# Reading a nanobody interface on a Rhizobium IPT/TIG protein

The surface our nanobody covers is a patch of loops and neighboring strands on an IPT/TIG domain-containing protein from Rhizobium. It mixes hydrophobic side chains with polar and charged ones. Every structure and binding effect here comes from computation, and none has been measured.

Target: MSKDKAEAEVKIDSLDPDPVEAPLFANKNFKIVGHGFSNKDLEVFISTDKKGSNKISEIKMSIDGHTTTTDDFLMVIAKPELGAPMKTVLWVAVELNGKFQDAKEGFKVV

Starting nanobody: QVQLVESGGGLVQAGGSLRLSCAASGRFFKDYVMGWFRQAPGKERDIVAAISNTPPKTYYADSVKGRFTISRDNAKNTVYLQMNSLKPEDTAVYYCNAIENDPDSDVSKESWGQGTQVTVSS

In silico complex, binder last:
């Protein structure tokens, strides 16, 4: 009986590279590996916690529209701005239709 | 690929001042994000200050805020670090860093200088 497995549609298994070391003021491209990334209305952000409760607005995130996205990975671009937490290990989080799905620890502004 | 050459390091007494320069070769210097990092013996390389492209924004590590000033002169392709009120804990090799955009992708390219020694005696 596997009815309890229908909770989240998007899963993050790993980051590539791990950790992601993103320079202040500049773009950092990286890969999120997992499943569910063919879904529409995904949002990716950096959070201070594993539940995605505190989005860090000073780290601008976007999905890279120049690459083909498959269900197994997502290419993303981070741009840390002034005020971003420095040298603290942070969480890469994903939402689907505004609902938290998963997060993976391993992002740091350097 | 940009080449970076640091200068202006040396030996100075605590409380003194030094001005570091980093001359950059390469096109589109005004589009670079420039930074100063330092590495003391046995420690990891740490950010000291950074300055973004146009319009410039500046960042300073807490340990240097109020004492150090980063600036850039785009006409001379040069970034500076004015270091005032120097302390023995500021002793390190100081590295210049440049980050430029690749026009064919969203990936930024990072270049480092060879470093310049700053020694602050008590």
């Amino acid at each position: 009986m596997s009815k309890d497995k229908a909770e989240a549609e998007v899963k993050i298994d790993s980051l590539d590279p791990d950790p992601v070391e993103a320079p202040l003021f500049a773009n950092k491209n990286f890969k999120i590996v997992g499943h569910g990334f063919s879904n529409k209305d995904l949002e990716v952000f950096i959070s201070t916690d594993k539940k995605g409760s505190n989005k860090i607005s000073e780290i601008k995130m976007s999905i890279d529209g120049h690459t083909t996205t498959t269900d197994d990975f997502l290419m993303v671009i981070a741009k840390p701005e002034l005020g971003a937490p420095m040298k603290t290990v942070l969480w890469v989080a994903v939402e689907l239709n505004g609902k938290f799905q998963d997060a993976k620890e391993g992002f740091k502004v350097v | 690929q940009v080449q970076l050459v640091e200068s202006g390091g040396g030996l100075v007494q605590a409380g003194g001042s030094l001005r570091l320069s980093c001359a950059a070769s390469g096109r589109f210097f005004k589009d670079y994000v420039m930074g100063w990092f330092r590495q003391a013996p046995g420690k990891e390389r740490d950010i000291v200050a950074a300055i973004s492209n146009t319009p410039p924004k500046t960042y300073y590590a807490d340990s240097v805020k109020g004492r150090f000033t980063i600036s850039r002169d785009n006409a001379k392709n040069t970034v500076y670090l004015q270091m005032n009120s120097l302390k023995p804990e500021d002793t390190a090799v100081y590295y210049c860093n440049a980050i430029e955009n690749d026009p064919d992708s969203d990936v930024s390219k990072e270049s480092w200088g060879q470093g310049t020694q700053v020694t602050v005696s008590s």

Residues are numbered sequentially along each chain, without an antibody numbering scheme. Each step makes several swaps in the template, the best design so far. Swapped residues always belong to the binder.

At the start, binder V33, A50, S52, K57 and Y59 gather around target F25. In CDR3, I99 rests on target P23 and A26, while S108 hydrogen-bonds to the backbone of target N27. From the framework, I47 meets target M86 and D46 pairs with target K87.

## Step 1: K30→S + D31→L + T54→N + D106→G

This set is likely a wash. Positions 30 and 31 in CDR1 and 54 in CDR2 make no lasting contact before or after. In CDR3, D106 lies against target I77, close to the like charge of target D64. Glycine removes that charge but only grazes the target, so relieved repulsion may be offset by lost packing. The template stays.

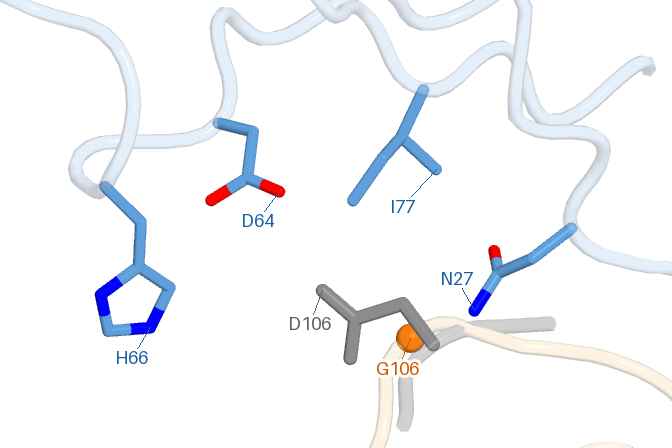
D106→G near target N27, D64, H66 and I77, with the old side chain gray, the new one orange and target residues blue. Dashes in these pictures mark polar contacts in a single prediction; only those that persist from model to model count as bonds in the text.

## Step 2: A50→M + S52→R + Y59→T

The predicted effect on binding is strongly unfavorable. All three CDR2 residues touch target F25 in the template, and Y59 also reaches target L24, L82 and M86. The variant has no reliable pose, so we can only infer a cause: methionine and arginine may crowd F25, while threonine cannot cover what the tyrosine ring does.

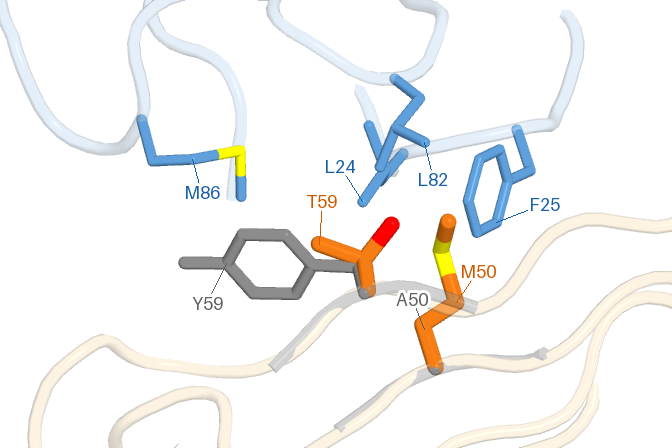
Y59→T and A50→M, overlaid on the template's pose, with target L24, F25, L82 and M86.

## Step 3: V33→I + A50→V + I99→M

According to the structural model, these swaps decrease binding. I33 keeps target F25 and adds A26, V50 still meets F25, and M99 retains target P23 and A26. However, binder S52 loses its contact with F25. Extra bulk may shift the ring in an already snug pocket. We keep the template.

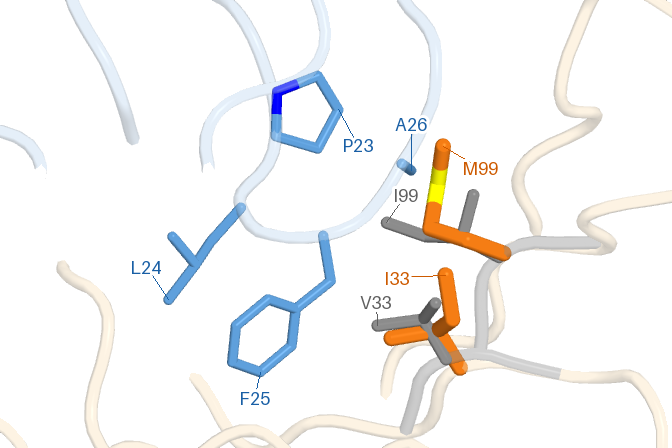
V33→I and I99→M with target P23, L24, F25 and A26.

## Step 4: A50→D + I51→V + I99→M

The binder bearing these swaps is predicted to stick far worse than the template, and it cannot be placed with confidence. I51 only brushes target F25, and M99 holds its contacts in step 3. That makes D50 the main suspect, since burying a carboxylate against a phenylalanine usually carries a heavy desolvation cost.

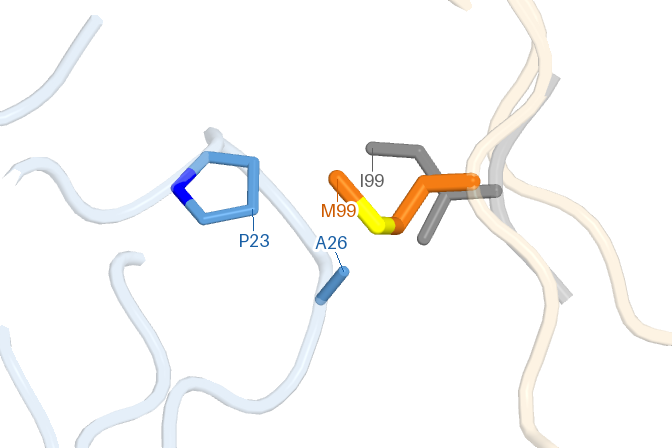
I99→M, overlaid on the template's pose, with target P23 and A26.

## Step 5: I51→K + P56→D + D106→G + V107→T

This combination is likely an improvement. Glycine again removes the acid near target D64, and this time its backbone hydrogen-bonds to target N27. T107 lightly touches target N27 and N29, where valine grazes only N29. K51 and D56 in CDR2 make no lasting contact, but binder D31 gains a salt bridge to target K79.

The loops may be settling into a better fit. D106→G also appears in the neutral step 1, so we cannot credit it alone. All four swaps enter the template.

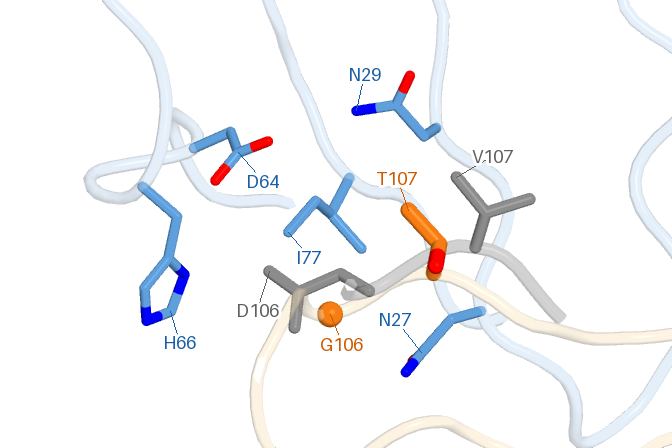
D106→G and V107→T with target N27, N29, D64, H66 and I77.

## Step 6: V33→K + D104→E + S105→H + G106→Y

Here the computed verdict is no appreciable effect. Y106 lies against target H66 and I77, and its backbone bonds to target N29 in place of N27. K33 still meets target F25, presumably through its aliphatic stem. E104 grazes H66 as aspartate does, and H105 gives up a faint touch on I77. Binder K57 loses the salt bridge to target E81 that it has in the template. Gains and losses may cancel, and the template is unchanged.

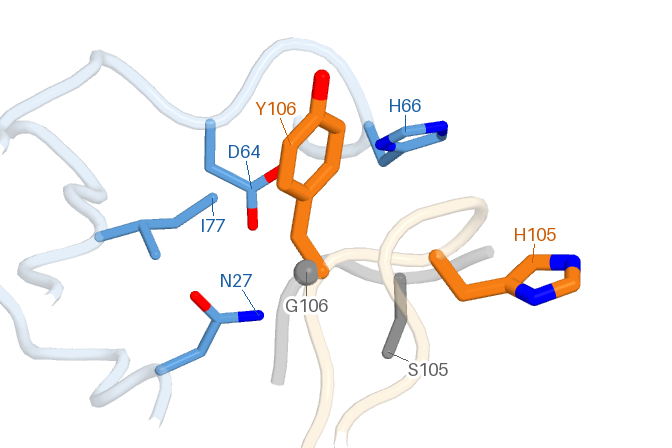
G106→Y and S105→H with target N27, D64, H66 and I77.

## Step 7: K57→R + T107→V + S108→G + E110→P

According to the model, binding drops sharply, and no dependable pose emerges. Arginine preserves the charge with which K57 pairs with target E81, so the CDR3 swaps look more disruptive. Glycine removes the S108 hydroxyl that bonds to the backbone of target N27. Proline at 110, a position without lasting contact, could distort the loop.

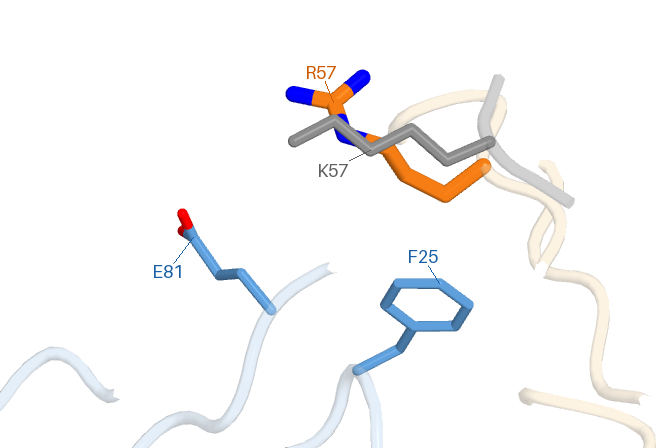
K57→R with target F25 and E81.

## Step 8: D31→E + V33→L + T107→N + S108→E

This binder is expected to hold the target much more weakly than the template, and its placement is uncertain. E31 lengthens the acid that pairs with target K79, L33 adds bulk beside target F25, and N107 alters a marginal contact. Glutamate cannot donate a hydrogen bond as the S108 hydroxyl can, which may cost the link to target N27.

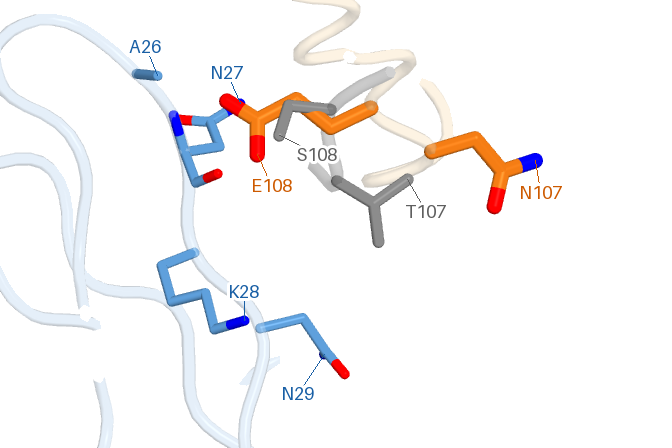
S108→E and T107→N, overlaid on the template's pose, with target A26, N27, K28 and N29.

## Step 9: A50→L + S52→I + T107→H + E110→I

These swaps are likely a major setback. Locally they look attractive: L50 and I52 both meet target F25, L50 adds L24, and I110 reaches P23. H107 remains marginal. Yet binder K57 loses both target F25 and E81, and binder D31 loses target K79. The larger side chains may pry the surfaces apart, so that new hydrophobic contact comes at the expense of existing interactions.

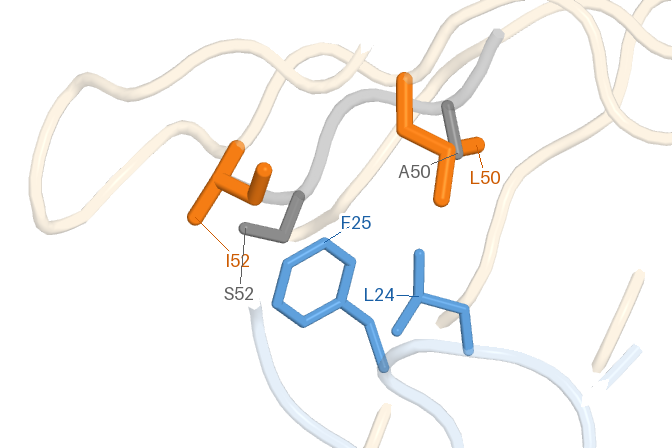
A50→L and S52→I with target L24 and F25.

## Step 10: Y59→L + I99→L + N101→M

The prediction is heavily unfavorable, with no trustworthy pose. In the template, N101 of CDR3 hydrogen-bonds to the backbone of target F25 and N27, which methionine's side chain cannot replicate. L59 gives up the broad aromatic face, and L99 changes the branching against target P23 and A26. Any of these could be responsible.

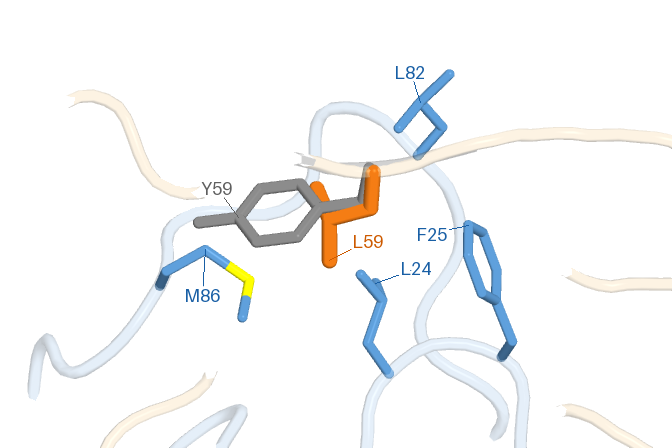
Y59→L, overlaid on the template's pose, with target L24, F25, L82 and M86.

## Step 11: Y59→N + T107→V + S108→A + E110→Y

The structural model indicates a steep loss of binding and finds no convincing pose. Small, polar asparagine seems a poor match for the hydrophobic patch under Y59, and alanine lacks the S108 hydroxyl that bonds to target N27. Positions 107 and 110 contribute little direct contact in the template, making them less obvious suspects.

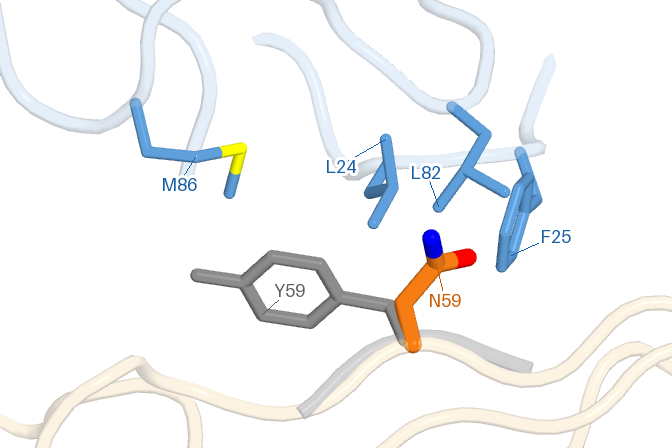
Y59→N, overlaid on the template's pose, with target L24, F25, L82 and M86.

## Step 12: Y59→W + I99→P + D102→G

The binder carrying this trio is predicted to stick far less well than the template, and its pose is unresolved. Tryptophan is aromatic but may be too large for the tyrosine's site. Proline replaces the isoleucine on target P23 and A26, and glycine replaces an aspartate that skims target N27. Both could reshape CDR3, so tryptophan cannot be judged separately.

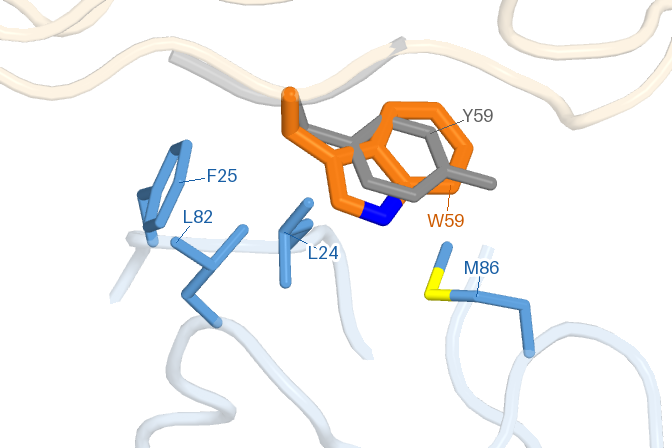
Y59→W, overlaid on the template's pose, with target L24, F25, L82 and M86.

## Step 13: E100→R + P103→D + S105→T

This CDR3 set is likely an improvement. P103 has no lasting contact, whereas D103 hydrogen-bonds to target N27 and forms a salt bridge with target K79, which binder D31 relinquishes. Position 100 stays out of steady contact, and T105 just brushes target D64 and I77. A carboxylate serving both an amide and a lysine is the most plausible source of the gain, though it is not tested alone. All three swaps join the template.

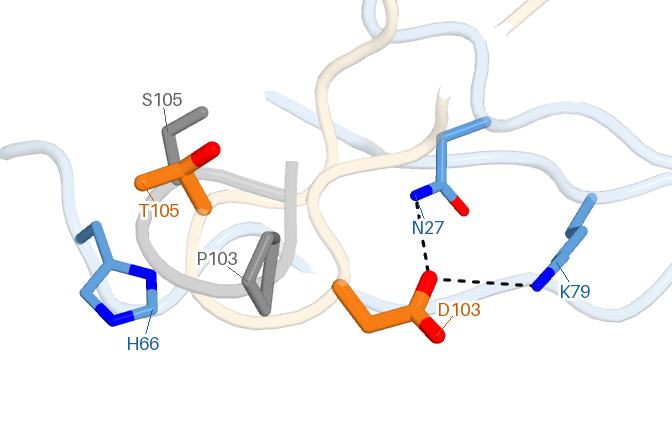
S105→T and P103→D with target N27, H66 and K79.

## Step 14: S52→R + Y59→H + D103→R + G106→V

The computed effect is very unfavorable. R52 keeps target F25 and gains a salt bridge to target E81, but the smaller H59 no longer reaches target L82. R103 loses both target N27 and K79, as we might expect when a positive charge faces a lysine. V106 touches the target only lightly, like glycine, and binder T107 loses its backbone bond to N27. The new salt bridge apparently cannot compensate.

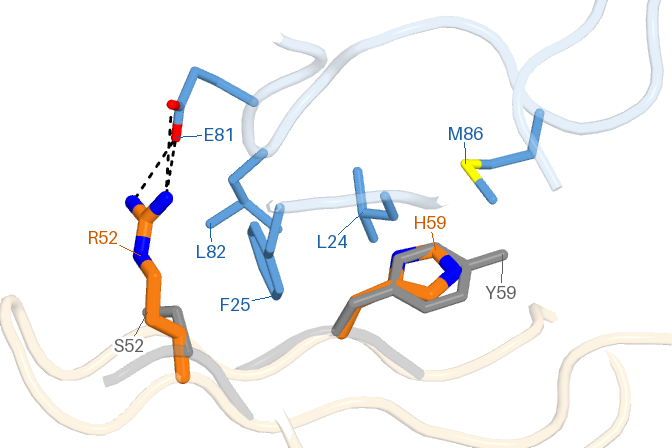
Y59→H and S52→R with target L24, F25, E81, L82 and M86.

## Step 15: I99→F + D103→T + D104→R

According to the model, binding falls substantially, leaving no credible pose. Phenylalanine may be too bulky against target P23 and A26, and threonine cannot supply the charge that pairs D103 with target K79. R104 reverses a charge that only skims target H66.

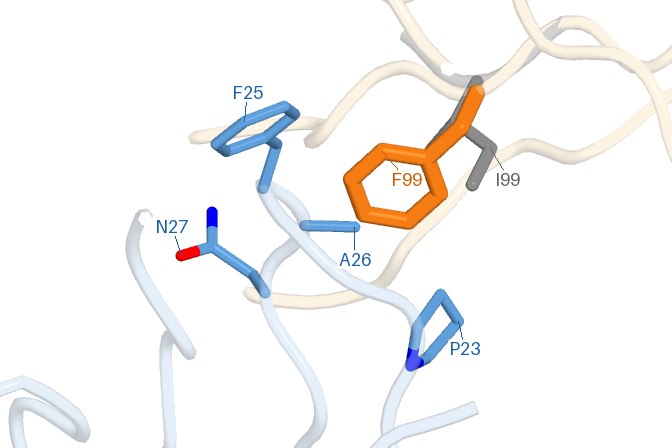
I99→F, overlaid on the template's pose, with target P23, F25, A26 and N27.

## Step 16: N101→S + D102→W + G106→K + E110→D

With these swaps, the binder is expected to stick much worse than the template. S101 bonds to target N27 but loses asparagine's hold on the target backbone and its packing on A26. W102 and D110 make no lasting contact. K106 and its neighbors form new backbone-mediated bonds to target N27 and N29, yet the side chain of binder D103 loses N27 and K79. N101 may hold the loop in the register that D103 needs.

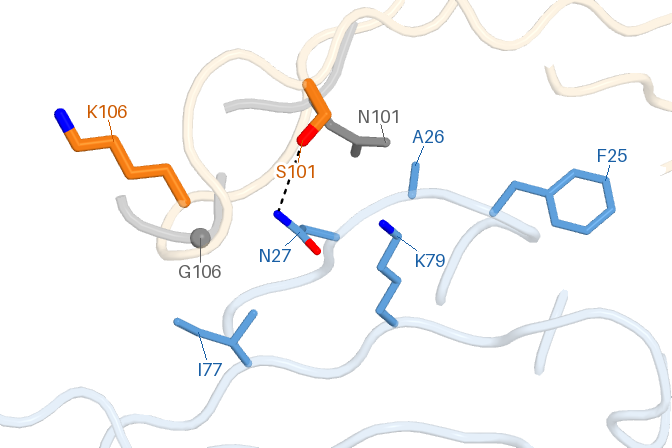
N101→S and G106→K with target F25, A26, N27, I77 and K79.

## The resulting design

The best design is the template from step 13, carrying I51→K + P56→D + E100→R + P103→D + S105→T + D106→G + V107→T. It is predicted to bind far better than the starting nanobody, with a confidently modelled interface.

Final sequence: QVQLVESGGGLVQAGGSLRLSCAASGRFFKDYVMGWFRQAPGKERDIVAAKSNTPDKTYYADSVKGRFTISRDNAKNTVYLQMNSLKPEDTAVYYCNAIRNDDDTGTSKESWGQGTQVTVSS

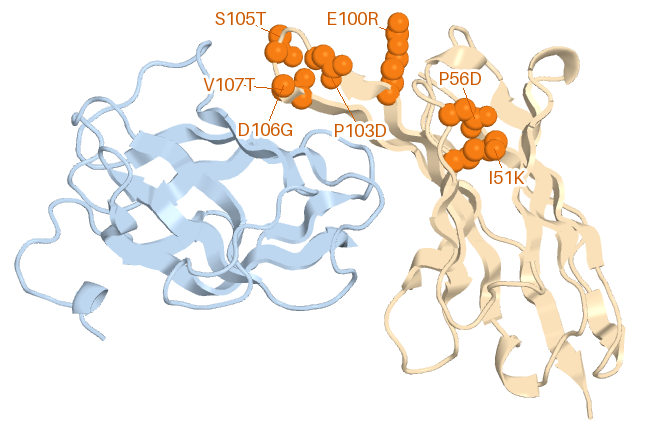
The whole final complex, with the target pale blue, the binder pale orange and side chains that differ from the start as orange spheres.

## What this target wants

The predictions favor a close-fitting pocket for target F25, built from binder V33, A50, S52, K57 and Y59. Keep 50 and 52 small, and keep tyrosine at 59 to span target L24, F25, L82 and M86. Isoleucine at 99 suits target P23 and A26. In the framework, I47 covers target L24, M86 and V110, while D46 pairs with target K87.

Around target N27, they favor hydrogen-bonding partners: asparagine at 101, serine at 108, the backbone of 107, and an aspartate at 103 that also reaches target K79. Position 106 appears more tolerant, since glycine and tyrosine both occur in designs that hold up.

Avoid bulk or acid at 50, bulk at 52, replacing Y59 or I99, and stripping the polar groups from 101, 103 or 108. Every set containing such a change fares worse in the predictions, although the swaps always come in groups and individual blame remains an inference.